The starting design is a nanobody (VHH) modelled against an ABM domain-containing protein from Pseudoteredinibacter.

Target sequence: MQNSVIELVTFRCKDGVSQDAMTKTANAMEAFLHSQNGFIYRSLSRDEDDVWHDIIYWQTQEAAKQAGENFMRDAQCQDMMAHIDPKSVRMRHMQACSEIISCES

Starting nanobody: QVQLVESGGGLVQAGGSLRLSCGASGTTGYIERMGWYRQASGKQRELVASIIYFGLTDYADSVKGRFTISRDNAKNTVYLQMNSLKPEDTAVYYCKATGSESPEEEEYWGQGTQVTVSS

The predicted pose of the binder on its target:
Amino acid sequence: MQNSVIELVTFRCKDGVSQDAMTKTANAMEAFLHSQNGFIYRSLSRDEDDVWHDIIYWQTQEAAKQAGENFMRDAQCQDMMAHIDPKSVRMRHMQACSEIISCES
Amino acid sequence: QVQLVESGGGLVQAGGSLRLSCGASGTTGYIERMGWYRQASGKQRELVASIIYFGLTDYADSVKGRFTISRDNAKNTVYLQMNSLKPEDTAVYYCKATGSESPEEEEYWGQGTQVTVSS
């Protein structure tokens, strides 16, 4: 069983974008993400410095790559991207070396 | 090593259009950001447009509404559609590709392609 591939994107929003506006457009991506082969989990968070962290777990690097190609054409993804300051974006992919999850019944 | 090859430059009349292409080869990973910079004679190189792997774009104010950047991730190719060209757009246009945020920042530049806009 292969561990996940983690996609991490950090960014700041454009001036005037509220936390609620960003969160709403992020939530609107749910159908898109569920349609992507290999999608596991996504969280979006904001730290004390107003840097947002969009963290997506994929089954494989190939799944992450294909989803990235599909993001560009999806209207809901474009709505979220419109809130982002493009100069602030940093992106990386990481192979998870250790994964521990809670057991839930 | 990533190698960048530009094409599509040339001479065009004011008001005309050109489309630049830049293909990247030699990569084994993601190219996070691709874009176009330009350098007019006697001036510093400046950003024209950039696009991130998932499609987020950034444009210089001087080209907004006239230039459109796009990318084809399957071909690792970035395009710049330049419409309503002006003499002040005359410059050498360079393709740039940027890798991850690793401690060793990987930046790659093309050789440049001349765009000349006559009045």

All structures here are predictions, and every change in binding is a computational model's assessment of them, with nothing measured. Residues are numbered sequentially along each chain, without an antibody numbering scheme.

The binder sits on the target through CDR1 and CDR2. In CDR2, F54 lies among the target's hydrophobic V9, F71, M81, V89 and M91, while L56 covers target M81, I84 and P86. Binder I52 meets target V89, Y53 rests against target G68 and M91, and D58 forms a salt bridge with target K87. In CDR1, Y30 lies along target Q61, K65 and H93, E32 touches target R90 and M91, and R33 hydrogen-bonds to the target backbone at P86 and V89. Each round mutates the template, meaning the best binder so far.

Round 1 makes T57L in CDR2, which is predicted to weaken binding. Threonine and leucine both only graze target P86, so the contacts do not explain the loss. The starting design remains the template.

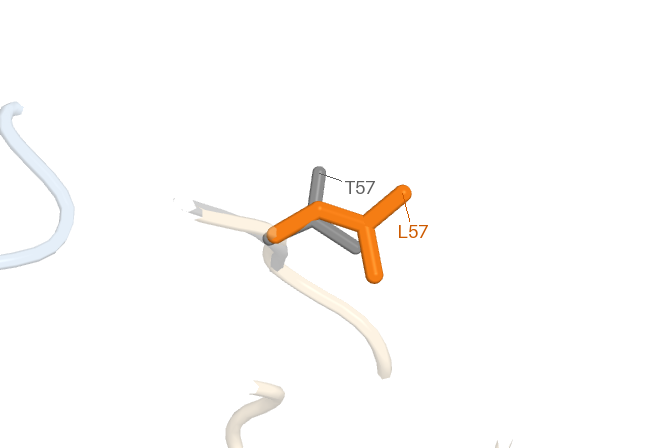
T57L, with the old side chain in gray and the new in orange; target residues, blue in these close-ups, are too distant to appear here. Dashes in these pictures mark polar contacts in a single prediction; only those that persist from model to model count as bonds in the text.

Round 2 tries L56I in CDR2, and the variant is predicted to bind more weakly. Isoleucine touches the same target residues as leucine: M81, I84 and P86. Elsewhere, binder Y30 loses its hydrogen bond to the backbone of target Q61 and picks up M91, while binder E32 gains a salt bridge with target R90. Branching nearer the backbone may fit this patch less well, though the contacts give no clear cause. L56 stays.

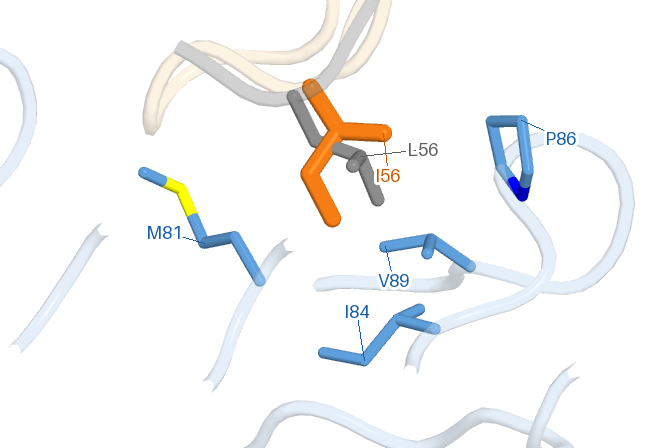
L56I beside target M81, I84, P86 and V89.

In round 3, S100D in CDR3 is predicted to strengthen binding. The serine hardly reaches target M91, whereas aspartate lies against M91 and R92 and hydrogen-bonds to H93 and the R92 backbone. Binder F54 loses contact with target M91, but a carboxylate that ties CDR3 to this strand appears to outweigh that. S100D enters the template.

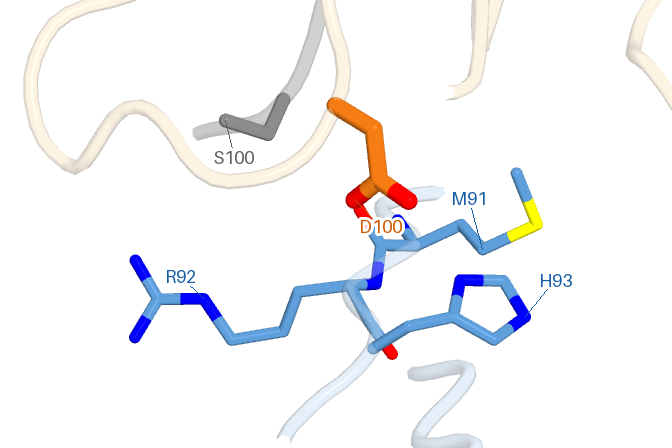
S100D with target M91, R92 and H93.

Round 4 introduces Y53R in CDR2, and the nanobody is predicted to bind more weakly. The ring's contact with target M91 gives way to a salt bridge with target E7. Among other shifts, neighbouring binder F54 leaves target M81 and V89 and touches G68. The new charge pair probably does not repay the disturbed hydrophobic packing, and Y53 is kept.

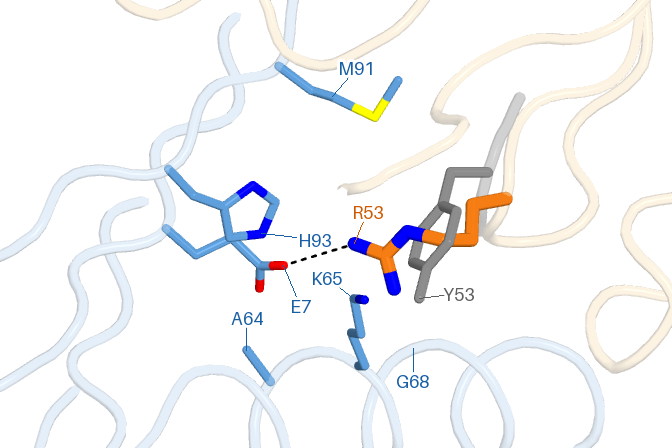
Y53R among target E7, A64, K65, G68, M91 and H93.

Round 5, Y30T in CDR1, is predicted to weaken binding. Tyrosine spans from K65 on a target helix to M91 and H93 on a strand. Threonine reaches only H93, although it makes a hydrogen bond there. The shorter side chain seems to cover too little of this surface, so the template is unchanged.

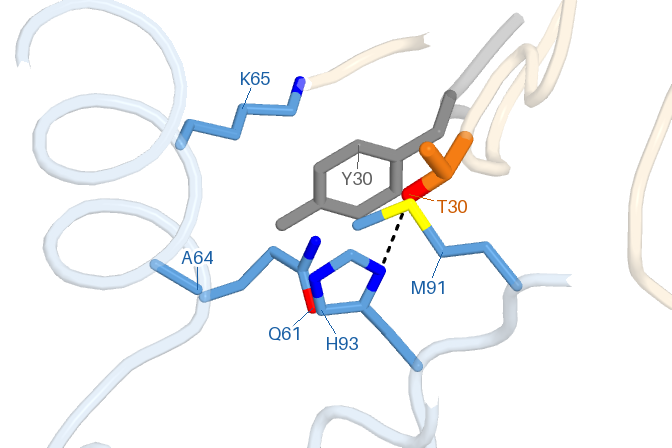
Y30T with target Q61, A64, K65, M91 and H93.

Round 6 makes E32T in CDR1, and this variant is predicted to bind more tightly. Threonine keeps the contact with target M91 and gives up the one with R90. In CDR3, binder D100 leaves target M91, while E101 now lies against target R90 and forms a backbone-to-backbone hydrogen bond with M91. The benefit may be indirect, with a smaller residue letting CDR3 settle along the strand. The template now carries E32T/S100D.

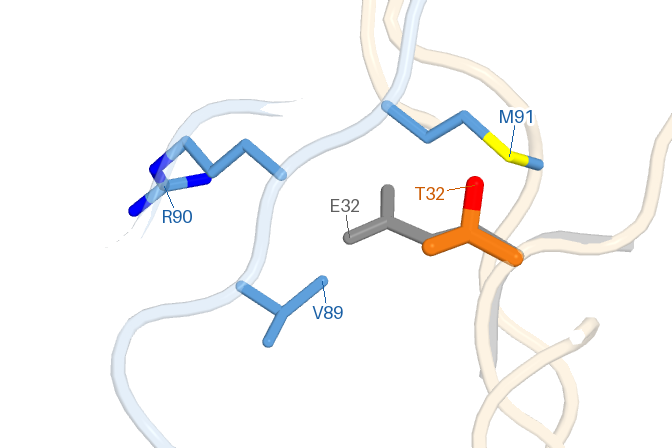
E32T next to target V89, R90 and M91.

Round 7 combines Y53W/F54I/D100M and is predicted to weaken binding greatly. In CDR2, tryptophan takes over target V9 and V89, which F54 had covered, leaving I54 against target G68, F71 and M81. In CDR3, methionine finds no lasting partner, so the aspartate's hydrogen bonds to target H93 and its contact with R92 disappear. Either the repacking or the lost polar contacts could be responsible. None of the mutations is kept.

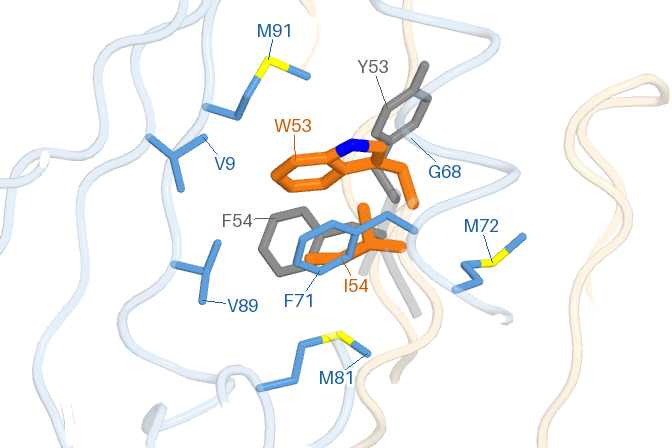
F54I and Y53W amid target V9, G68, F71, M72, M81, V89 and M91.

With D58R in CDR2, the round 8 variant is predicted to bind more weakly. Arginine still rests on the target loop at P86 and K87, but the salt bridge to K87 is gone. Replacing the lysine's acidic partner with another positive charge is the likely cost. D58 stays.

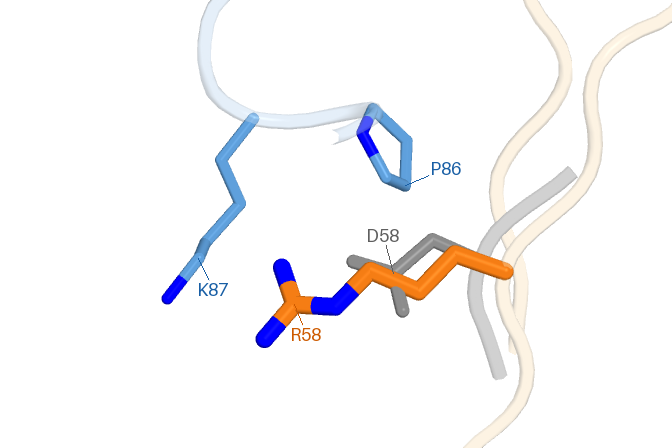
D58R beside target P86 and K87.

Round 9 tests T28F/F54L/G55L across CDR1 and CDR2, and the result is predicted to bind far more weakly. In the template, the T28 backbone hydrogen-bonds to target K65, F54 fills the hydrophobic patch, and G55 skims target M72 and M81. The variant cannot be placed reliably on the target, so its contacts are unknown. Losing the ring at 54 or crowding position 55 is plausible as a cause, but remains a guess. The template stands.

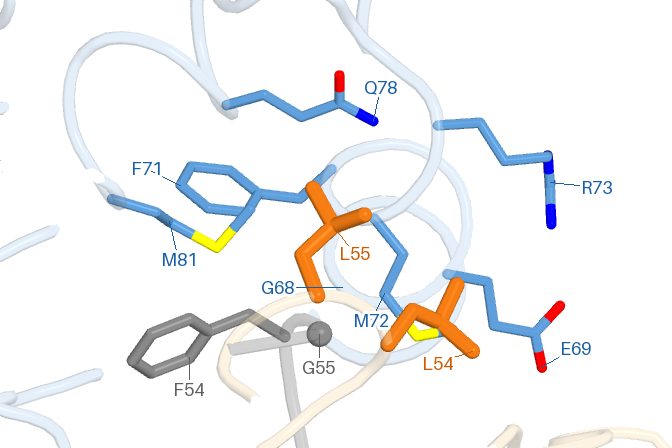
F54L and G55L, laid onto the template's pose, with target G68, E69, F71, M72, R73, Q78 and M81.

In round 10, R33D in CDR1 is predicted to weaken binding sharply. Arginine hydrogen-bonds to the target backbone at P86 and V89, while aspartate holds no stable contact. Backbone carbonyls need a donor, and a short acidic side chain offers neither the donor groups nor the reach, which probably explains the drop. R33 is retained.

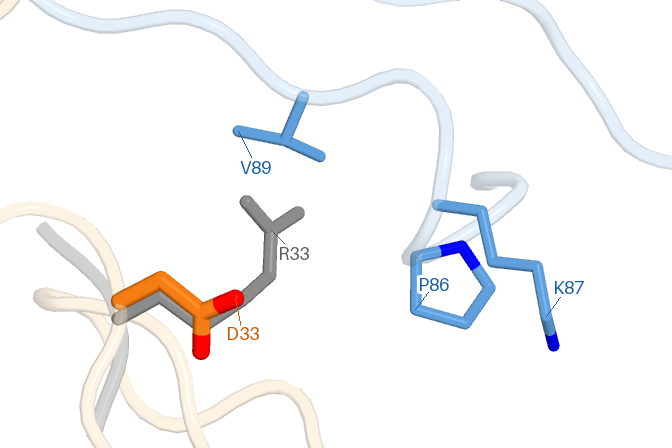
R33D near target P86, K87 and V89.

Round 11 brings G29H/R33Q/Y53F, and the variant is predicted to bind much more weakly. Position 29 has no lasting target contact before or after. F53 keeps the tyrosine's contacts with target G68 and M91 and adds K65. Glutamine at 33 can donate hydrogen bonds, yet it loses those to the target backbone. That echoes round 10 and makes R33Q the main suspect, although it is not tested alone. The set is dropped.

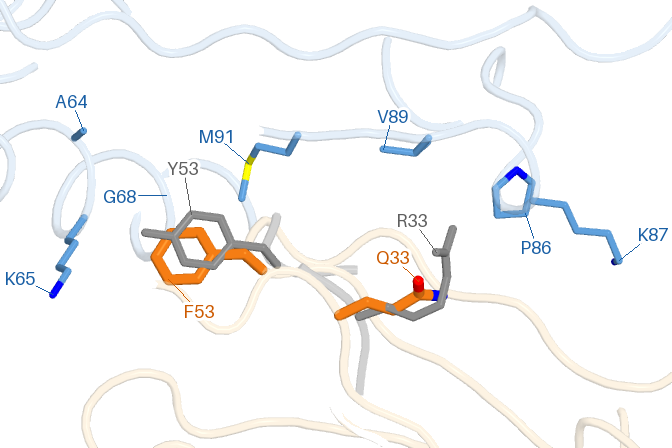
Y53F and R33Q with target A64, K65, G68, P86, K87, V89 and M91.

Round 12 changes CDR3 with S102L/E104R/E105Q, which is predicted to strengthen binding. None of the new side chains holds a steady contact, and the salt bridge from binder E105 to target R90 is lost. However, binder D100 now pairs with R90, binder T32 rests against it too, and binder E101 meets target R92. Thinning out the loop's negative charge may help its remaining acids sit better, but no single mutation can be credited. All three join the template.

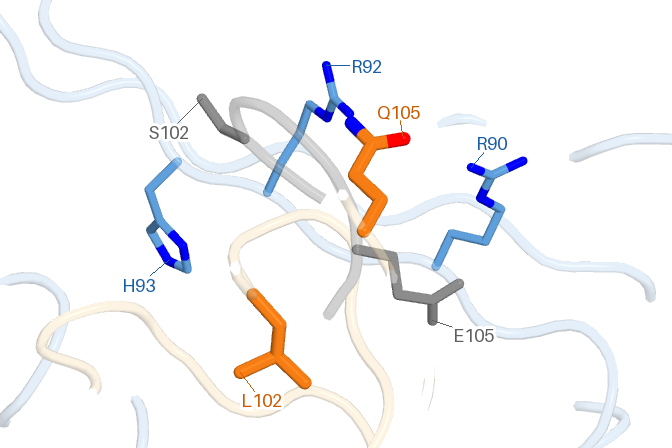
E105Q and S102L near target R90, R92 and H93.

Round 13 makes F54I alone, and the nanobody is predicted to bind far more weakly. Phenylalanine touches target V9, F71, M81, V89 and M91, whereas isoleucine retains only F71. Hydrophobicity by itself appears insufficient here, and the patch seems to need the length and broad face of the ring. F54 stays.

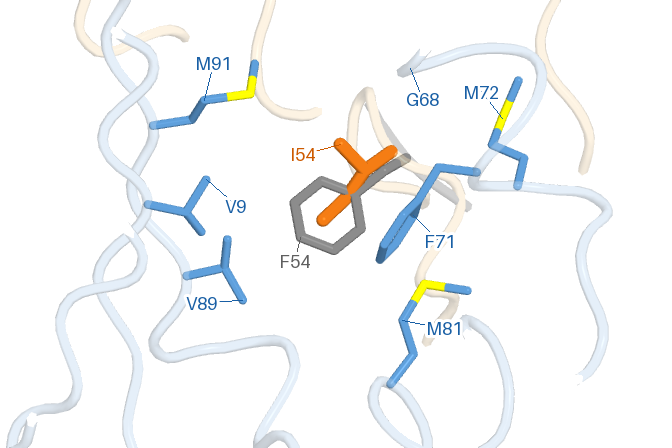
F54I among target V9, G68, F71, M72, M81, V89 and M91.

In round 14, L56D is predicted to weaken binding severely. Aspartate stays against target P86 but loses the leucine's contacts with M81 and I84. A carboxylate is probably costly to strip of water beside these nonpolar residues. Together with round 2, this suggests that both the greasiness and the shape of leucine matter, and the template keeps it.

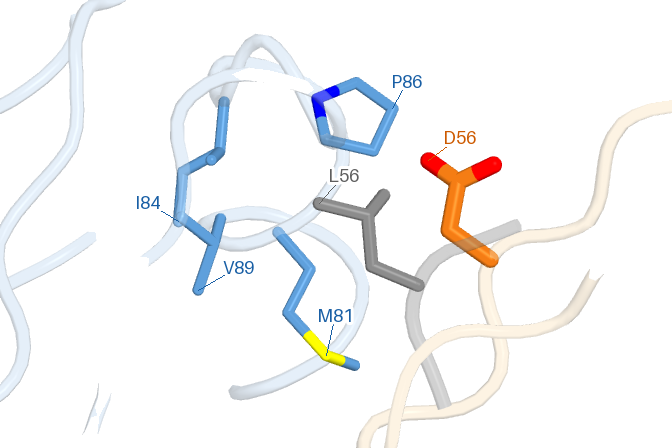
L56D beside target M81, I84, P86 and V89.

The round 15 variant, R33L/Y53R/T57V, is predicted to bind much more weakly. The leucine side chain cannot replace the hydrogen bonds from R33 to target P86 and V89. R53 only brushes target K65, G68, M72 and M91, and position 57 remains at the fringe of target P86. Binder D100 also loses its salt bridge with target R90. New contacts between binder N73 and target E69 apparently fail to compensate. The blame cannot be divided among the mutations, and all are discarded.

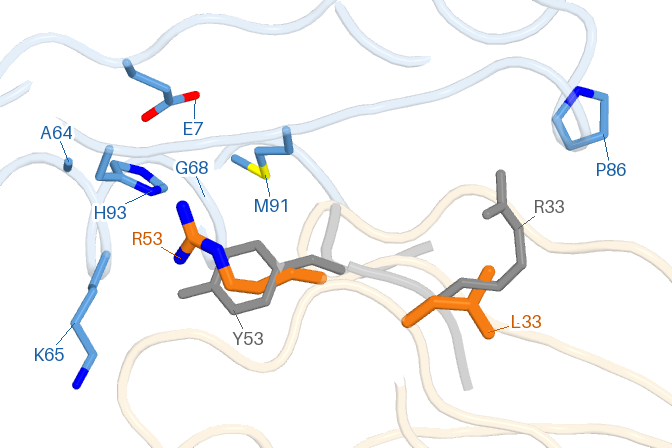
Y53R and R33L with target E7, A64, K65, G68, P86, M91 and H93.

Round 16 tries Y30F, which is predicted to weaken binding. Phenylalanine keeps target K65, M91 and H93 and adds Q61 and A64, while binder T28 and Y53 gain hydrogen bonds to that same helix. On the strand, though, target R90 loses binder T32 and D100, and the backbone of target H93 loses its hydrogen bond with binder E101. Contact with the helix seems to come at the expense of more useful contact with the strand. Y30 remains.

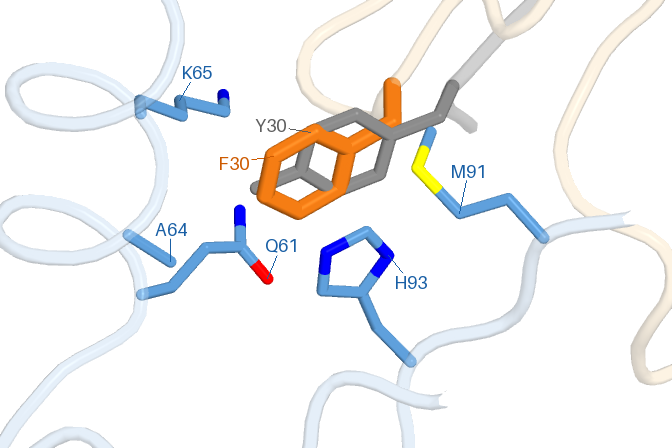
Y30F with target Q61, A64, K65, M91 and H93.

For round 17, Y30N/T57F/Q105Y gives a variant predicted to bind far more weakly. Asparagine loses the tyrosine's hold on target K65, M91 and H93. F57 scarcely reaches target P86, and Y105, like the glutamine before it, has no stable partner. Despite some new contacts with target R92 and H93, binder F54 leaves target V9 and the salt bridge between binder D100 and target R90 breaks. Losing the ring at 30 may contribute, but its share is not isolated. The template is unchanged.

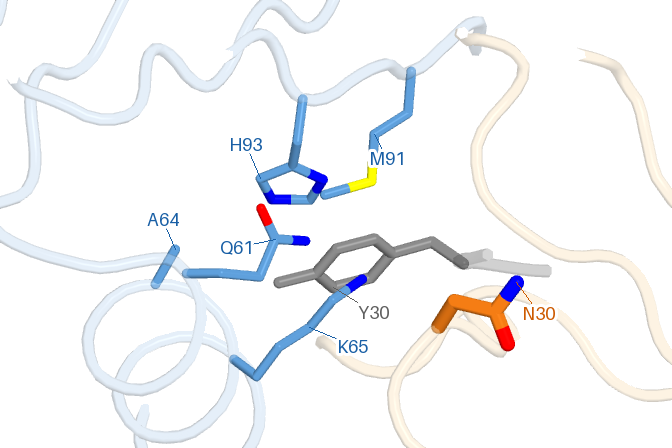
Y30N near target Q61, A64, K65, M91 and H93.

Round 18 makes Y30W, and the design is predicted to bind more weakly. Tryptophan keeps target K65 and H93 and adds Q61 and A64, but leaves M91. Binder Y53 gains a hydrogen bond to target E7, and binder D100 trades its salt bridge with target R90 for hydrogen bonds to H93. Binder T32 and E101 lose the same strand contacts as in round 16, suggesting that tyrosine suits this arrangement better than either alternative ring. The mutation is not kept.

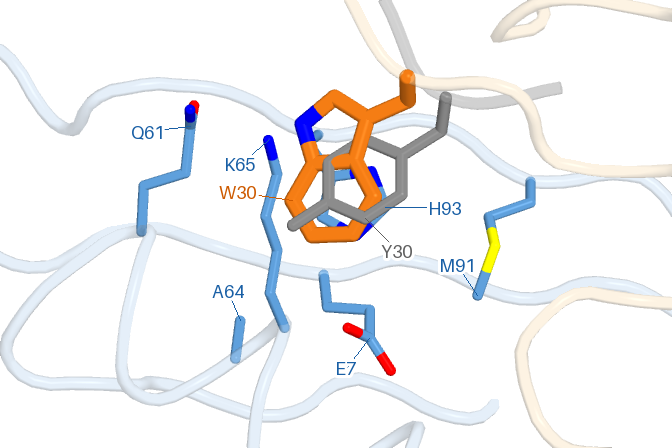
Y30W among target E7, Q61, A64, K65, M91 and H93.

The best design overall is the round 12 template, E32T/S100D/S102L/E104R/E105Q. It is predicted to bind far more tightly than the starting nanobody, and its interface is modelled with confidence.

Final sequence: QVQLVESGGGLVQAGGSLRLSCGASGTTGYITRMGWYRQASGKQRELVASIIYFGLTDYADSVKGRFTISRDNAKNTVYLQMNSLKPEDTAVYYCKATGDELPRQEEYWGQGTQVTVSS

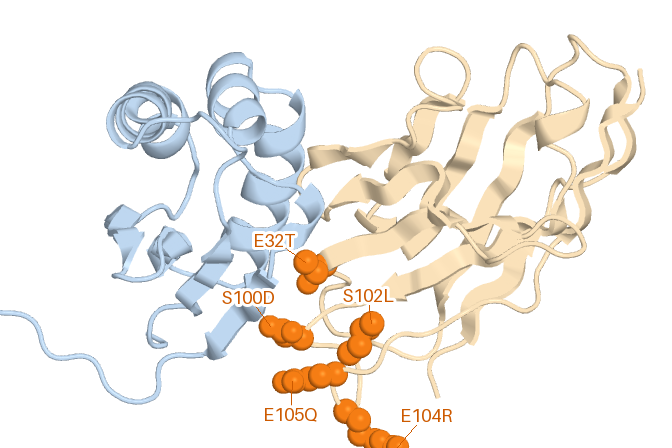
The whole final complex, with the target in pale blue, the binder in pale orange and the side chains that differ from the start as orange spheres.

Against this target, the predictions favor a hydrophobic CDR2 centre surrounded by well-placed polar contacts. Binder position 54 is best served by phenylalanine, reaching across target V9, F71, M81, V89 and M91, and position 56 by leucine over target M81, I84 and P86. Binder I52 and Y53 extend this surface onto target V89 and M91. Around it, the preferred residues are arginine at 33, a long donor for the target backbone at P86 and V89, an acid at 58 facing target K87, and tyrosine at 30 bridging helix and strand.

Along the target strand from R90 to H93, the predictions favor a small threonine at binder position 32 and aspartate at 100, with E101 hydrogen-bonding to target H93 and the rest of CDR3 less acidic than at the start. They argue against isoleucine at 54 or 56, an acid at 56, arginine at 53 or 58, leucine at 57, and replacing R33 or Y30. A new salt bridge or a larger ring is not expected to help when it displaces the hydrophobic packing or the contacts along that strand.